Engineer: The target is the ribosomal processing cysteine protease Prp from Enterococcus.

Target sequence: MIKATFIKSNGSYISYEITGHAHYAEPGKDIVCAGVSTLFITITNQLLCKSYVKLQDKKVSILNPDEIDNALVEALLCGLYDIQQNYPNYVSVEVSKKWTANMKYAVHGYSKTFHSRDEAIKFAESVSVSRSRVLMICPPGLLQKNFDRGKLVAEKTR

Starting binder: MITSPSMEERQRESKQRLLRHLYEEQKEDVRGIALDNPDDPAFQSEADVAKDYEGVLQIYVEEGYITEEDKASLIARAVPEVLREVKEELAQ

A model of the two together, with the target as the first chain:
């Protein structure tokens, strides 16, 4: 069975992974595998062409996904749902909305990183009298945000 | 699953685009902070500025977007350039 898993966080698709084999027919004659592979290659190539993408085996993570990236991932997801509807014993599609944040924060001017926003802000305030800037990077599909004294002052676009 | 030579080539191009993006974005951030805070000890020497780059880029290394070699090359190129640009602008 092919398993397709998507991660959606705060309205954005930040990662997808496709694993397994359909076992619908012999290799070279498996139309389910061919359909899934065509969708994966087509959408992943478009993301690789325009976006900042980590591709490891069949896992794709998208740094700072924009509206176009989300539309591309939605097209992949919809195509896989259609295959699953026609071949339910061969393809399983899942969208996870569970945020398992291993968030990382940097403070500009320092090499130290933090796993808590409050800790990073506290450190930044302890070492600066004017203003502190904290860069939030949120794996797996990294979002970058700049904070000054706990307030969002910029959201980095691609 | 089928992979292709075009996907491998696009993967390299995507990584090079990310490295250019990181170079420009962090240079802009450092430049803006240093110009707004000319006496901040974190932005006085190349060693000071390198700590900014190290902290930020290490996250990208740990997440597998770039390598330690990519980070080292980017720092070696960017830090002298941004510091020079800041000092030139402050002198005007």
């Amino acid at each position: 069975m092919i398993k397709a898993t998507f991660i959606k966080s705060n309205g954005s698709y930040i990662s997808y992974e496709i694993t397994g084999h359909a076992h619908y027919a012999e290799p070279g004659k498996d139309i389910v595998c061919a359909g899934v592979s065509t969708l994966f290659i087509t959408i992943t190539n478009q993301l690789l062409c325009k976006s900042y993408v980590k591709l490891q085996d069949k896992k794709v993570s998208i740094l700072n996904p924009d509206e176009i990236d989300n539309a591309l991932v939605e097209a992949l997801l919809c195509g896989l749902y259609d295959i699953q509807q026609n071949y339910p014993n061969y393809v399983s599609v899942e969208v996870s909305k569970k945020w398992t944040a291993n968030m990382k924060y940097a403070v500009h001017g320092y090499s130290k990183t933090f796993h808590s926003r409050d800790e990073a802000i506290k450190f930044a305030e302890s070492v600066s009298v004017s203003r502190s800037r904290v860069l939030m990077i949120c794996p797996p599909g990294l979002l970058q945000k700049n904070f000054d004294r706990g307030k969002l002052v910029a959201e980095k676009t691609r | 699953m089928i992979t292709s030579p075009s996907m491998e080539e696009r993967q390299r191009e995507s990584k090079q685009r990310l490295l250019r993006h990181l170079y420009e974005e962090q240079k802009e951030d450092v430049r803006g902070i240093a110009l707004d805070n000319p006496d901040d000890p974190a932005f006085q020497s190349e060693a000071d500025v390198a700590k900014d780059y190290e902290g930020v880029l290490q996250i990208y290394v740990e997440e597998g977007y770039i390598t330690e070699e990519d980070k080292a090359s980017l720092i070696a190129r960017a830090v002298p350039e941004v510091l020079r640009e800041v000092k030139e602008e402050l002198a005007q």

All structures and binding effects here are computed, and none is measured.

The first variant combines Q11E, S14E and Y65E. Binder Gln11 and Ser14 hydrogen-bond to the target backbone, at Leu55 and at Ser51 and Val53 respectively, while Tyr65 rests on target Lys54 and Leu63. What happens?

Analyst: It scores far below the starting design, with no reliable binding pose. Glutamate may fit poorly in the small serine's place or that of the aromatic ring, but the mutations cannot be judged separately.

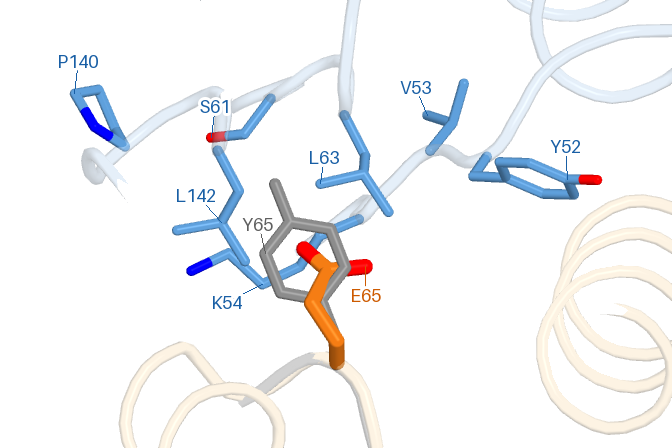
Y65E overlaid on the earlier pose near target Lys54 and Leu63, with the old side chain gray, the new one orange and target residues blue. The close-ups each come from a single predicted structure, whose polar contacts are dashed; the text follows the consensus of the predictions, so the two can differ.

Engineer: What about R17F, D48E and Y60H? In the binder's first helix, Arg17 hydrogen-bonds to the backbone of target Leu48, Cys49 and Ser51. In its second, Asp48 has no lasting contact and Tyr60 lies against target Leu63 and Leu142.

Analyst: The predicted effect is strongly negative, and the binder's placement is again uncertain. Phenylalanine cannot donate arginine's hydrogen bonds, which is one plausible cause.

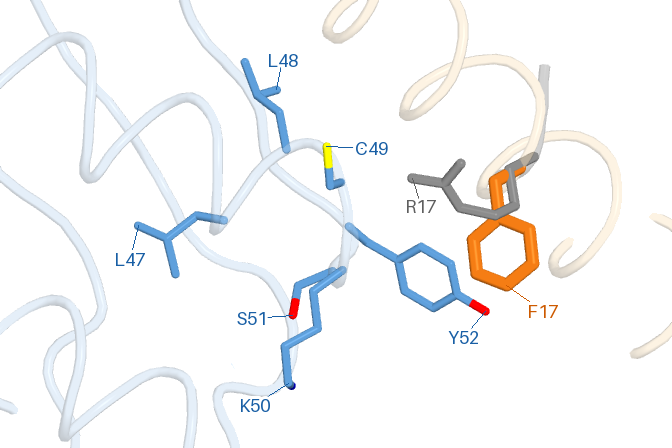
R17F beside target Leu48, Cys49 and Ser51.

Engineer: Take Q11R, H21Q and E63H. Binder Gln11 bonds to target Leu55, and His21 touches target Tyr52 and Arg158. Glu63 pairs with target Lys104, and its backbone bonds to Lys54.

Analyst: This variant is predicted to be damaging. Arg11 only grazes target Leu48, Gln21 finds no steady partner, and His63 turns to target Met103 and Pro139. The lost backbone bonds and ring packing may outweigh these replacements.

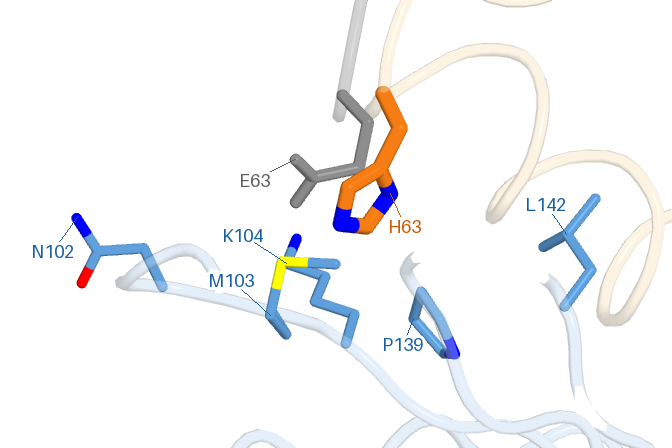
E63H among target Met103, Lys104 and Pro139.

Engineer: And M1L with Y65Q? Binder Met1 touches target Ser37, Phe40 and Lys58, and Tyr65 sits in a loop against target Lys54 and Leu63.

Analyst: Predicted affinity decreases. Leu1 trades target Phe40 for Ile18 and Val36, while Gln65 merely brushes target Leu63. Position 65 may need a broad ring, though either mutation could be responsible.

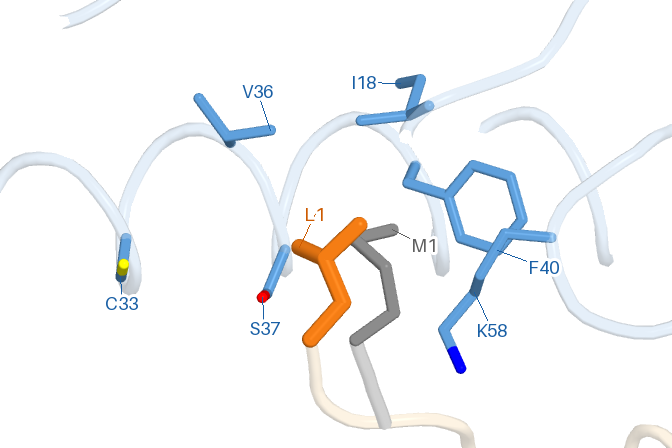
M1L near target Ile18, Val36, Ser37 and Phe40.

Engineer: How do M7R and D29S fare? Binder Met7 nestles among target Phe40, Ile41, Thr44 and Leu55, and Asp29 touches target His108.

Analyst: The pair is predicted to be deleterious. Arg7 keeps only target Leu55, and Ser29 hydrogen-bonds to target Gln144. A charged side chain probably suits methionine's largely hydrophobic patch poorly.

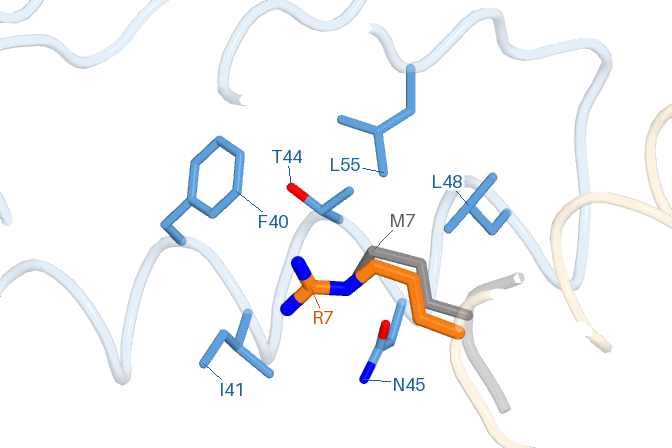
M7R near target Phe40, Ile41, Thr44 and Leu55.

Engineer: Consider E62G and E63Y. Both binder glutamates form salt bridges with target Lys104.

Analyst: These are predicted to be tolerated, scoring about level with the parent sequence, which remains the starting design. Gly62 makes no lasting contact, while Tyr63 keeps the backbone bond to target Lys54 and adds one to Asn102's backbone. The salt bridges appear dispensable, or the new bond compensates.

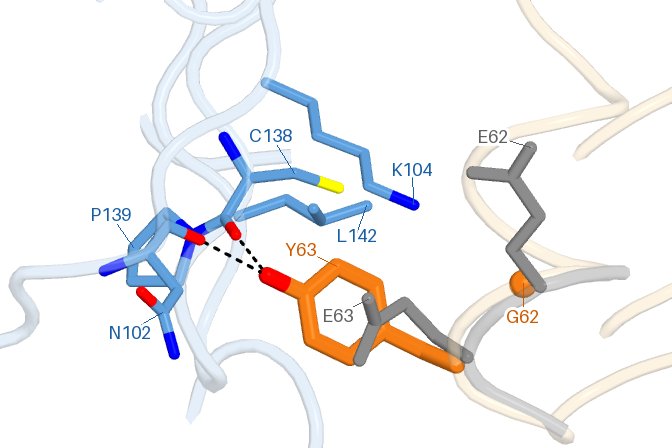
E63Y and E62G near target Asn102 and Lys104.

Engineer: What of M7L and K51R? Binder Met7 fills the patch around target Phe40, and Lys51 leans on target Ser111.

Analyst: They are predicted to be neutral, so the parent sequence stays. Leu7 contacts target Ile41, Thr44, Asn45 and Leu55, and Arg51 just reaches Ser111. Leucine likely preserves the hydrophobic packing that arginine does not.

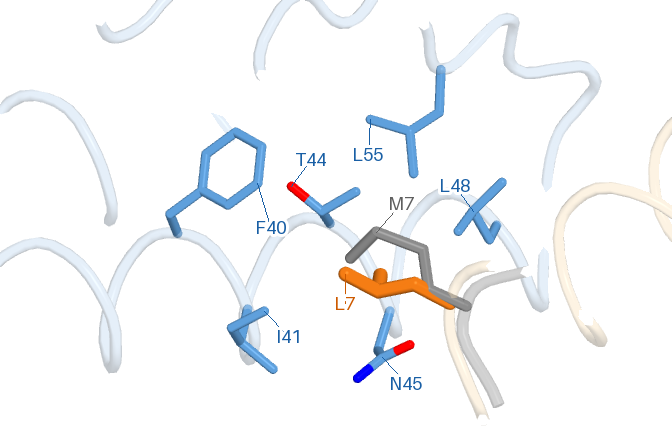
M7L near target Ile41, Thr44, Asn45 and Leu55.

Engineer: Now A42V, I59V and E63D. Binder Ala42 touches target Gly109 from a loop, Ile59 meets target Lys104 and Thr113, and Glu63 pairs with Lys104.

Analyst: The variant scores below the parent sequence. Val42 keeps target Gly109, but binder Phe43 loses it. Val59 shifts to target Ile137, and Asp63 retains only its backbone bond. Shortening both side chains may leave target Lys104 poorly covered.

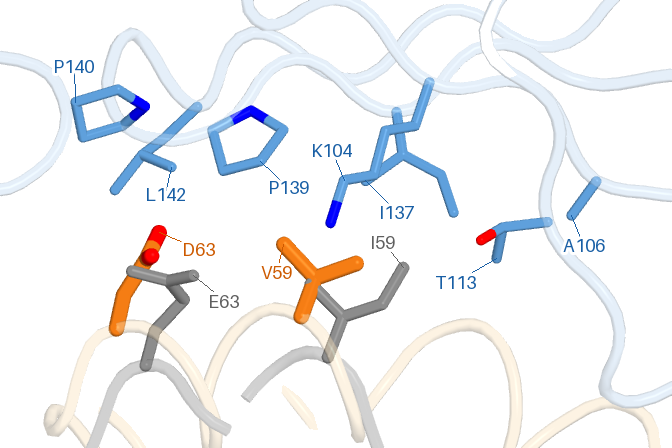
I59V and E63D near target Lys104, Thr113 and Ile137.

Engineer: What follows from E8R, Y53I and Y65W? Binder Glu8 and Tyr53 have no steady target partners, and Tyr65 lies on target Lys54 and Leu63.

Analyst: Predicted affinity increases, and this becomes the parent sequence. Arg8 and Ile53 remain unengaged, while Trp65 spreads across target Val53, Lys54, Ser61, Ile62, Leu63 and Pro140. Its larger ring is the likeliest explanation, although indirect help from the others is possible.

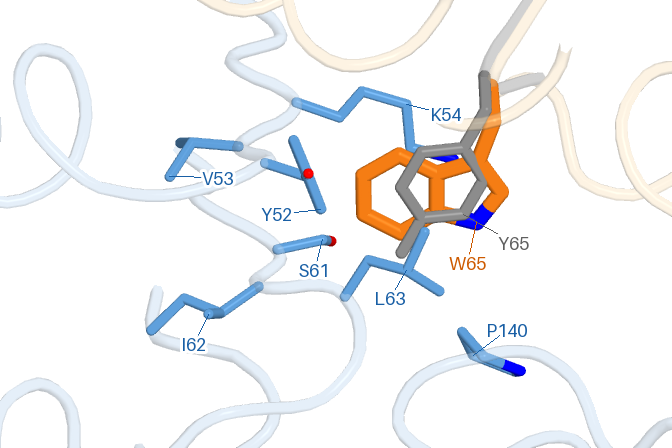
Y65W against target Val53, Lys54, Ser61, Ile62, Leu63 and Pro140.

Engineer: How about R17K, K51L and Y60W? Binder Arg17 bonds to the backbone of target Leu48, Cys49 and Ser51. Lys51 now only skims target Gly109 to Ser111, and Tyr60 skims Leu63 and Gln144.

Analyst: The predicted effect is negative. Leu51 settles on target Gly109 and Trp60 on Leu63, but of those backbone bonds Lys17 keeps only the one to Cys49. Arginine's branched tip probably bridges backbone oxygens better than lysine's amine.

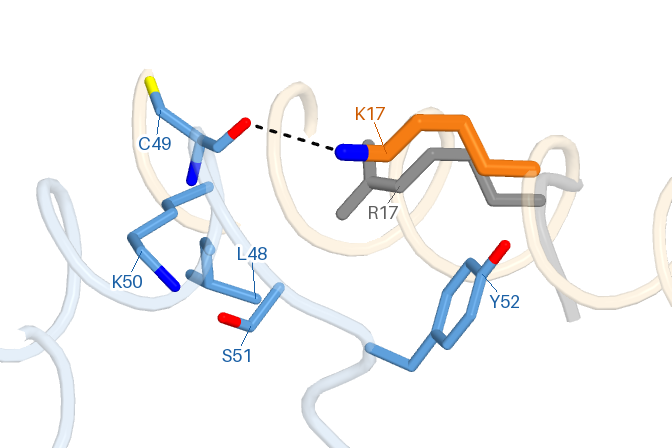
R17K beside target Leu48, Cys49, Ser51 and Tyr52.

Engineer: Suppose the mutations are Q11E, E25D and I33L. Binder Gln11 bonds to target Leu55, Glu25 has faint contact with target Gln144 and Lys156, and Ile33 rests on target His108 and Arg133.

Analyst: This set is predicted to be beneficial and is carried forward. Asp25 forms salt bridges with target Lys156 and Arg158, perhaps because its shorter chain places the charge better. Leu33 keeps the same partners, and Glu11 retains the Leu55 bond while touching target Lys54. Q11E alone therefore seems unlikely to explain the first variant's result.

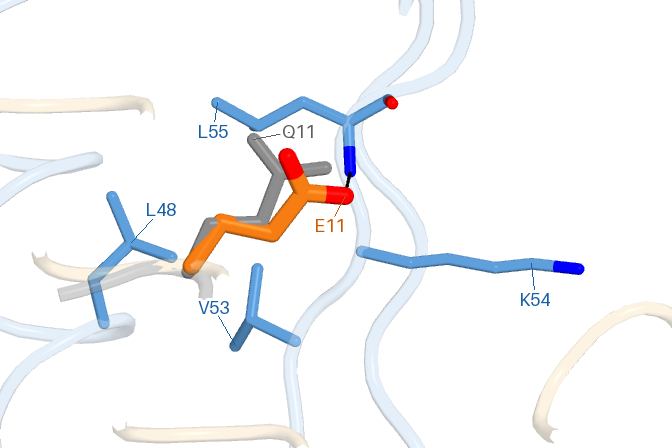
Q11E beside target Lys54 and Leu55.

Engineer: And E11T with E28Y? Binder Glu11 engages target Lys54 and Leu55, whereas Glu28 has no regular partner.

Analyst: The combination is predicted to be damaging. Tyr28 gains nothing, and Thr11 only brushes target Leu48 and Leu55. Threonine is probably too short for the backbone bond.

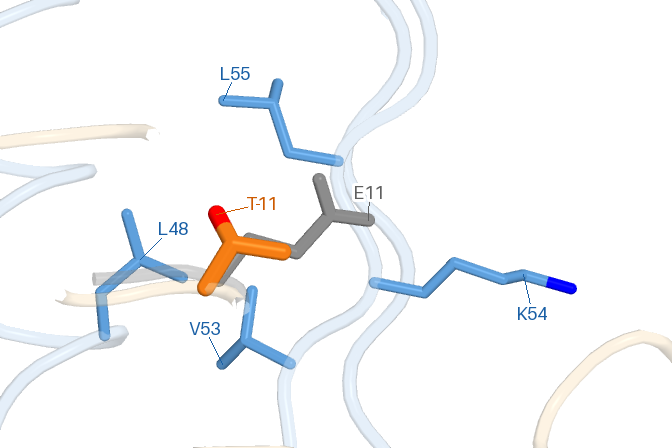
E11T near target Leu48, Lys54 and Leu55.

Engineer: What do N37S and D52Y do? Binder Asn37 grazes target Arg131 from a loop, and Asp52 hydrogen-bonds to target His108 and the Gly109 backbone.

Analyst: Predicted affinity hardly changes, and neither is kept. Ser37 bonds to target Arg131, and Tyr52 of the binder packs against His108 without the old bonds. Gains and losses may cancel.

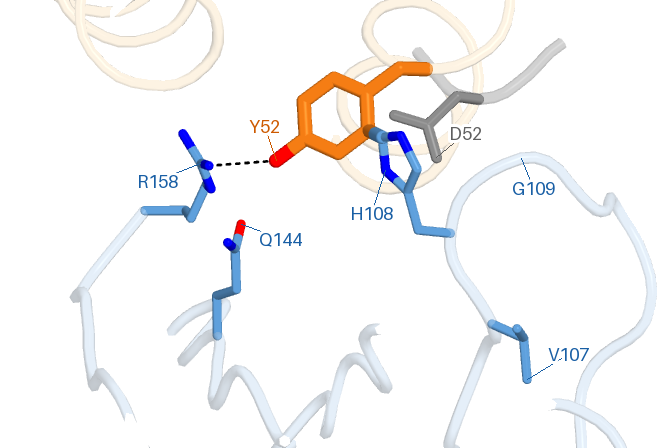
D52Y beside target His108 and Gly109.

Engineer: Take D52N, I59L and E62D. Binder Asp52 bonds to target His108 and Gly109, Ile59 touches target Lys104, Thr113 and Ile137, and Glu62 pairs with Lys104.

Analyst: The variant scores about level with the parent sequence, which stays. Asn52 touches the same partners without hydrogen bonds, Leu59 keeps target Lys104 and Ile137, and Asp62 scarcely reaches Lys104. Packing may matter more here than these polar links.

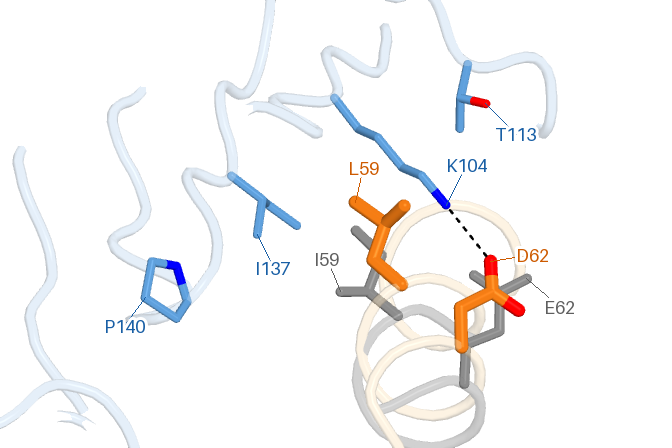
I59L and E62D near target Lys104, Thr113 and Ile137.

Engineer: What about T3I and G64Q, both in binder loops? Thr3 lightly touches target Leu55 and Asp57, and the Gly64 backbone bonds to target Lys54.

Analyst: They are predicted to be advantageous and are kept. Ile3 packs against target Leu55, and Gln64 hydrogen-bonds to target Gln56 instead of Lys54. Either the hydrophobic contact or the new bond could account for the gain.

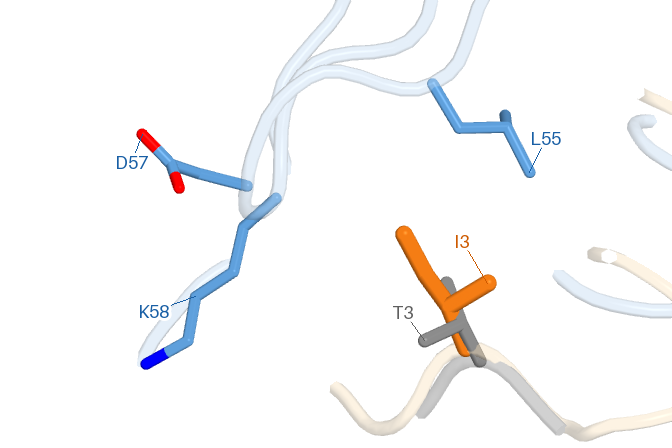
T3I near target Leu55, Asp57 and Lys58.

Engineer: Which design comes out best overall?

Analyst: That last variant, which scores far above the start and has a confidently predicted interface. It carries T3I, E8R, Q11E, E25D, I33L, Y53I, G64Q and Y65W.

Final binder: MIISPSMRERERESKQRLLRHLYEDQKEDVRGLALDNPDDPAFQSEADVAKDIEGVLQIYVEEQWITEEDKASLIARAVPEVLREVKEELAQ

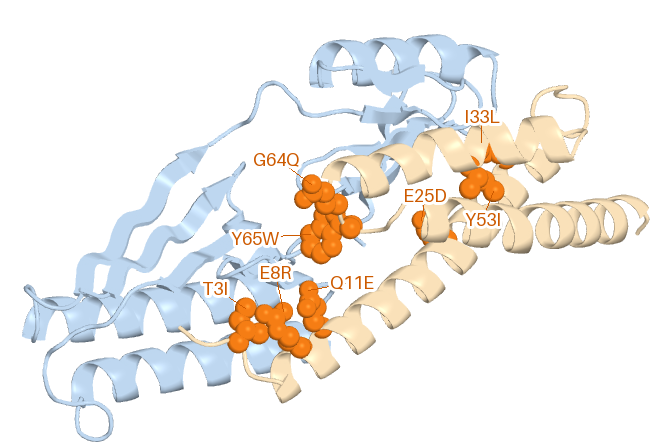
The final complex, with the target pale blue, the binder pale orange and side chains that differ from the start as orange spheres.

Engineer: So what does this target want from a binder?

Analyst: The predictions favor hydrophobic residues at binder positions 3 and 7, against the target surface from Phe40 to Leu55. They favor glutamate or glutamine at 11, serine at 14 and arginine at 17, all bonding to the target backbone between Leu48 and Leu55. Tryptophan at 65 covers target Lys54 and Leu63, aspartate at 25 meets target Lys156 and Arg158, and glutamine at 64 reaches target Gln56. Binder positions 52 and 62 appear more forgiving.

Since the mutations come in groups, the cautions are inferences: the predictions disfavor arginine at 7, arginine or threonine at 11, replacing Arg17, shortening 59 and 63 together, and exchanging the ring at 65 for glutamate or glutamine.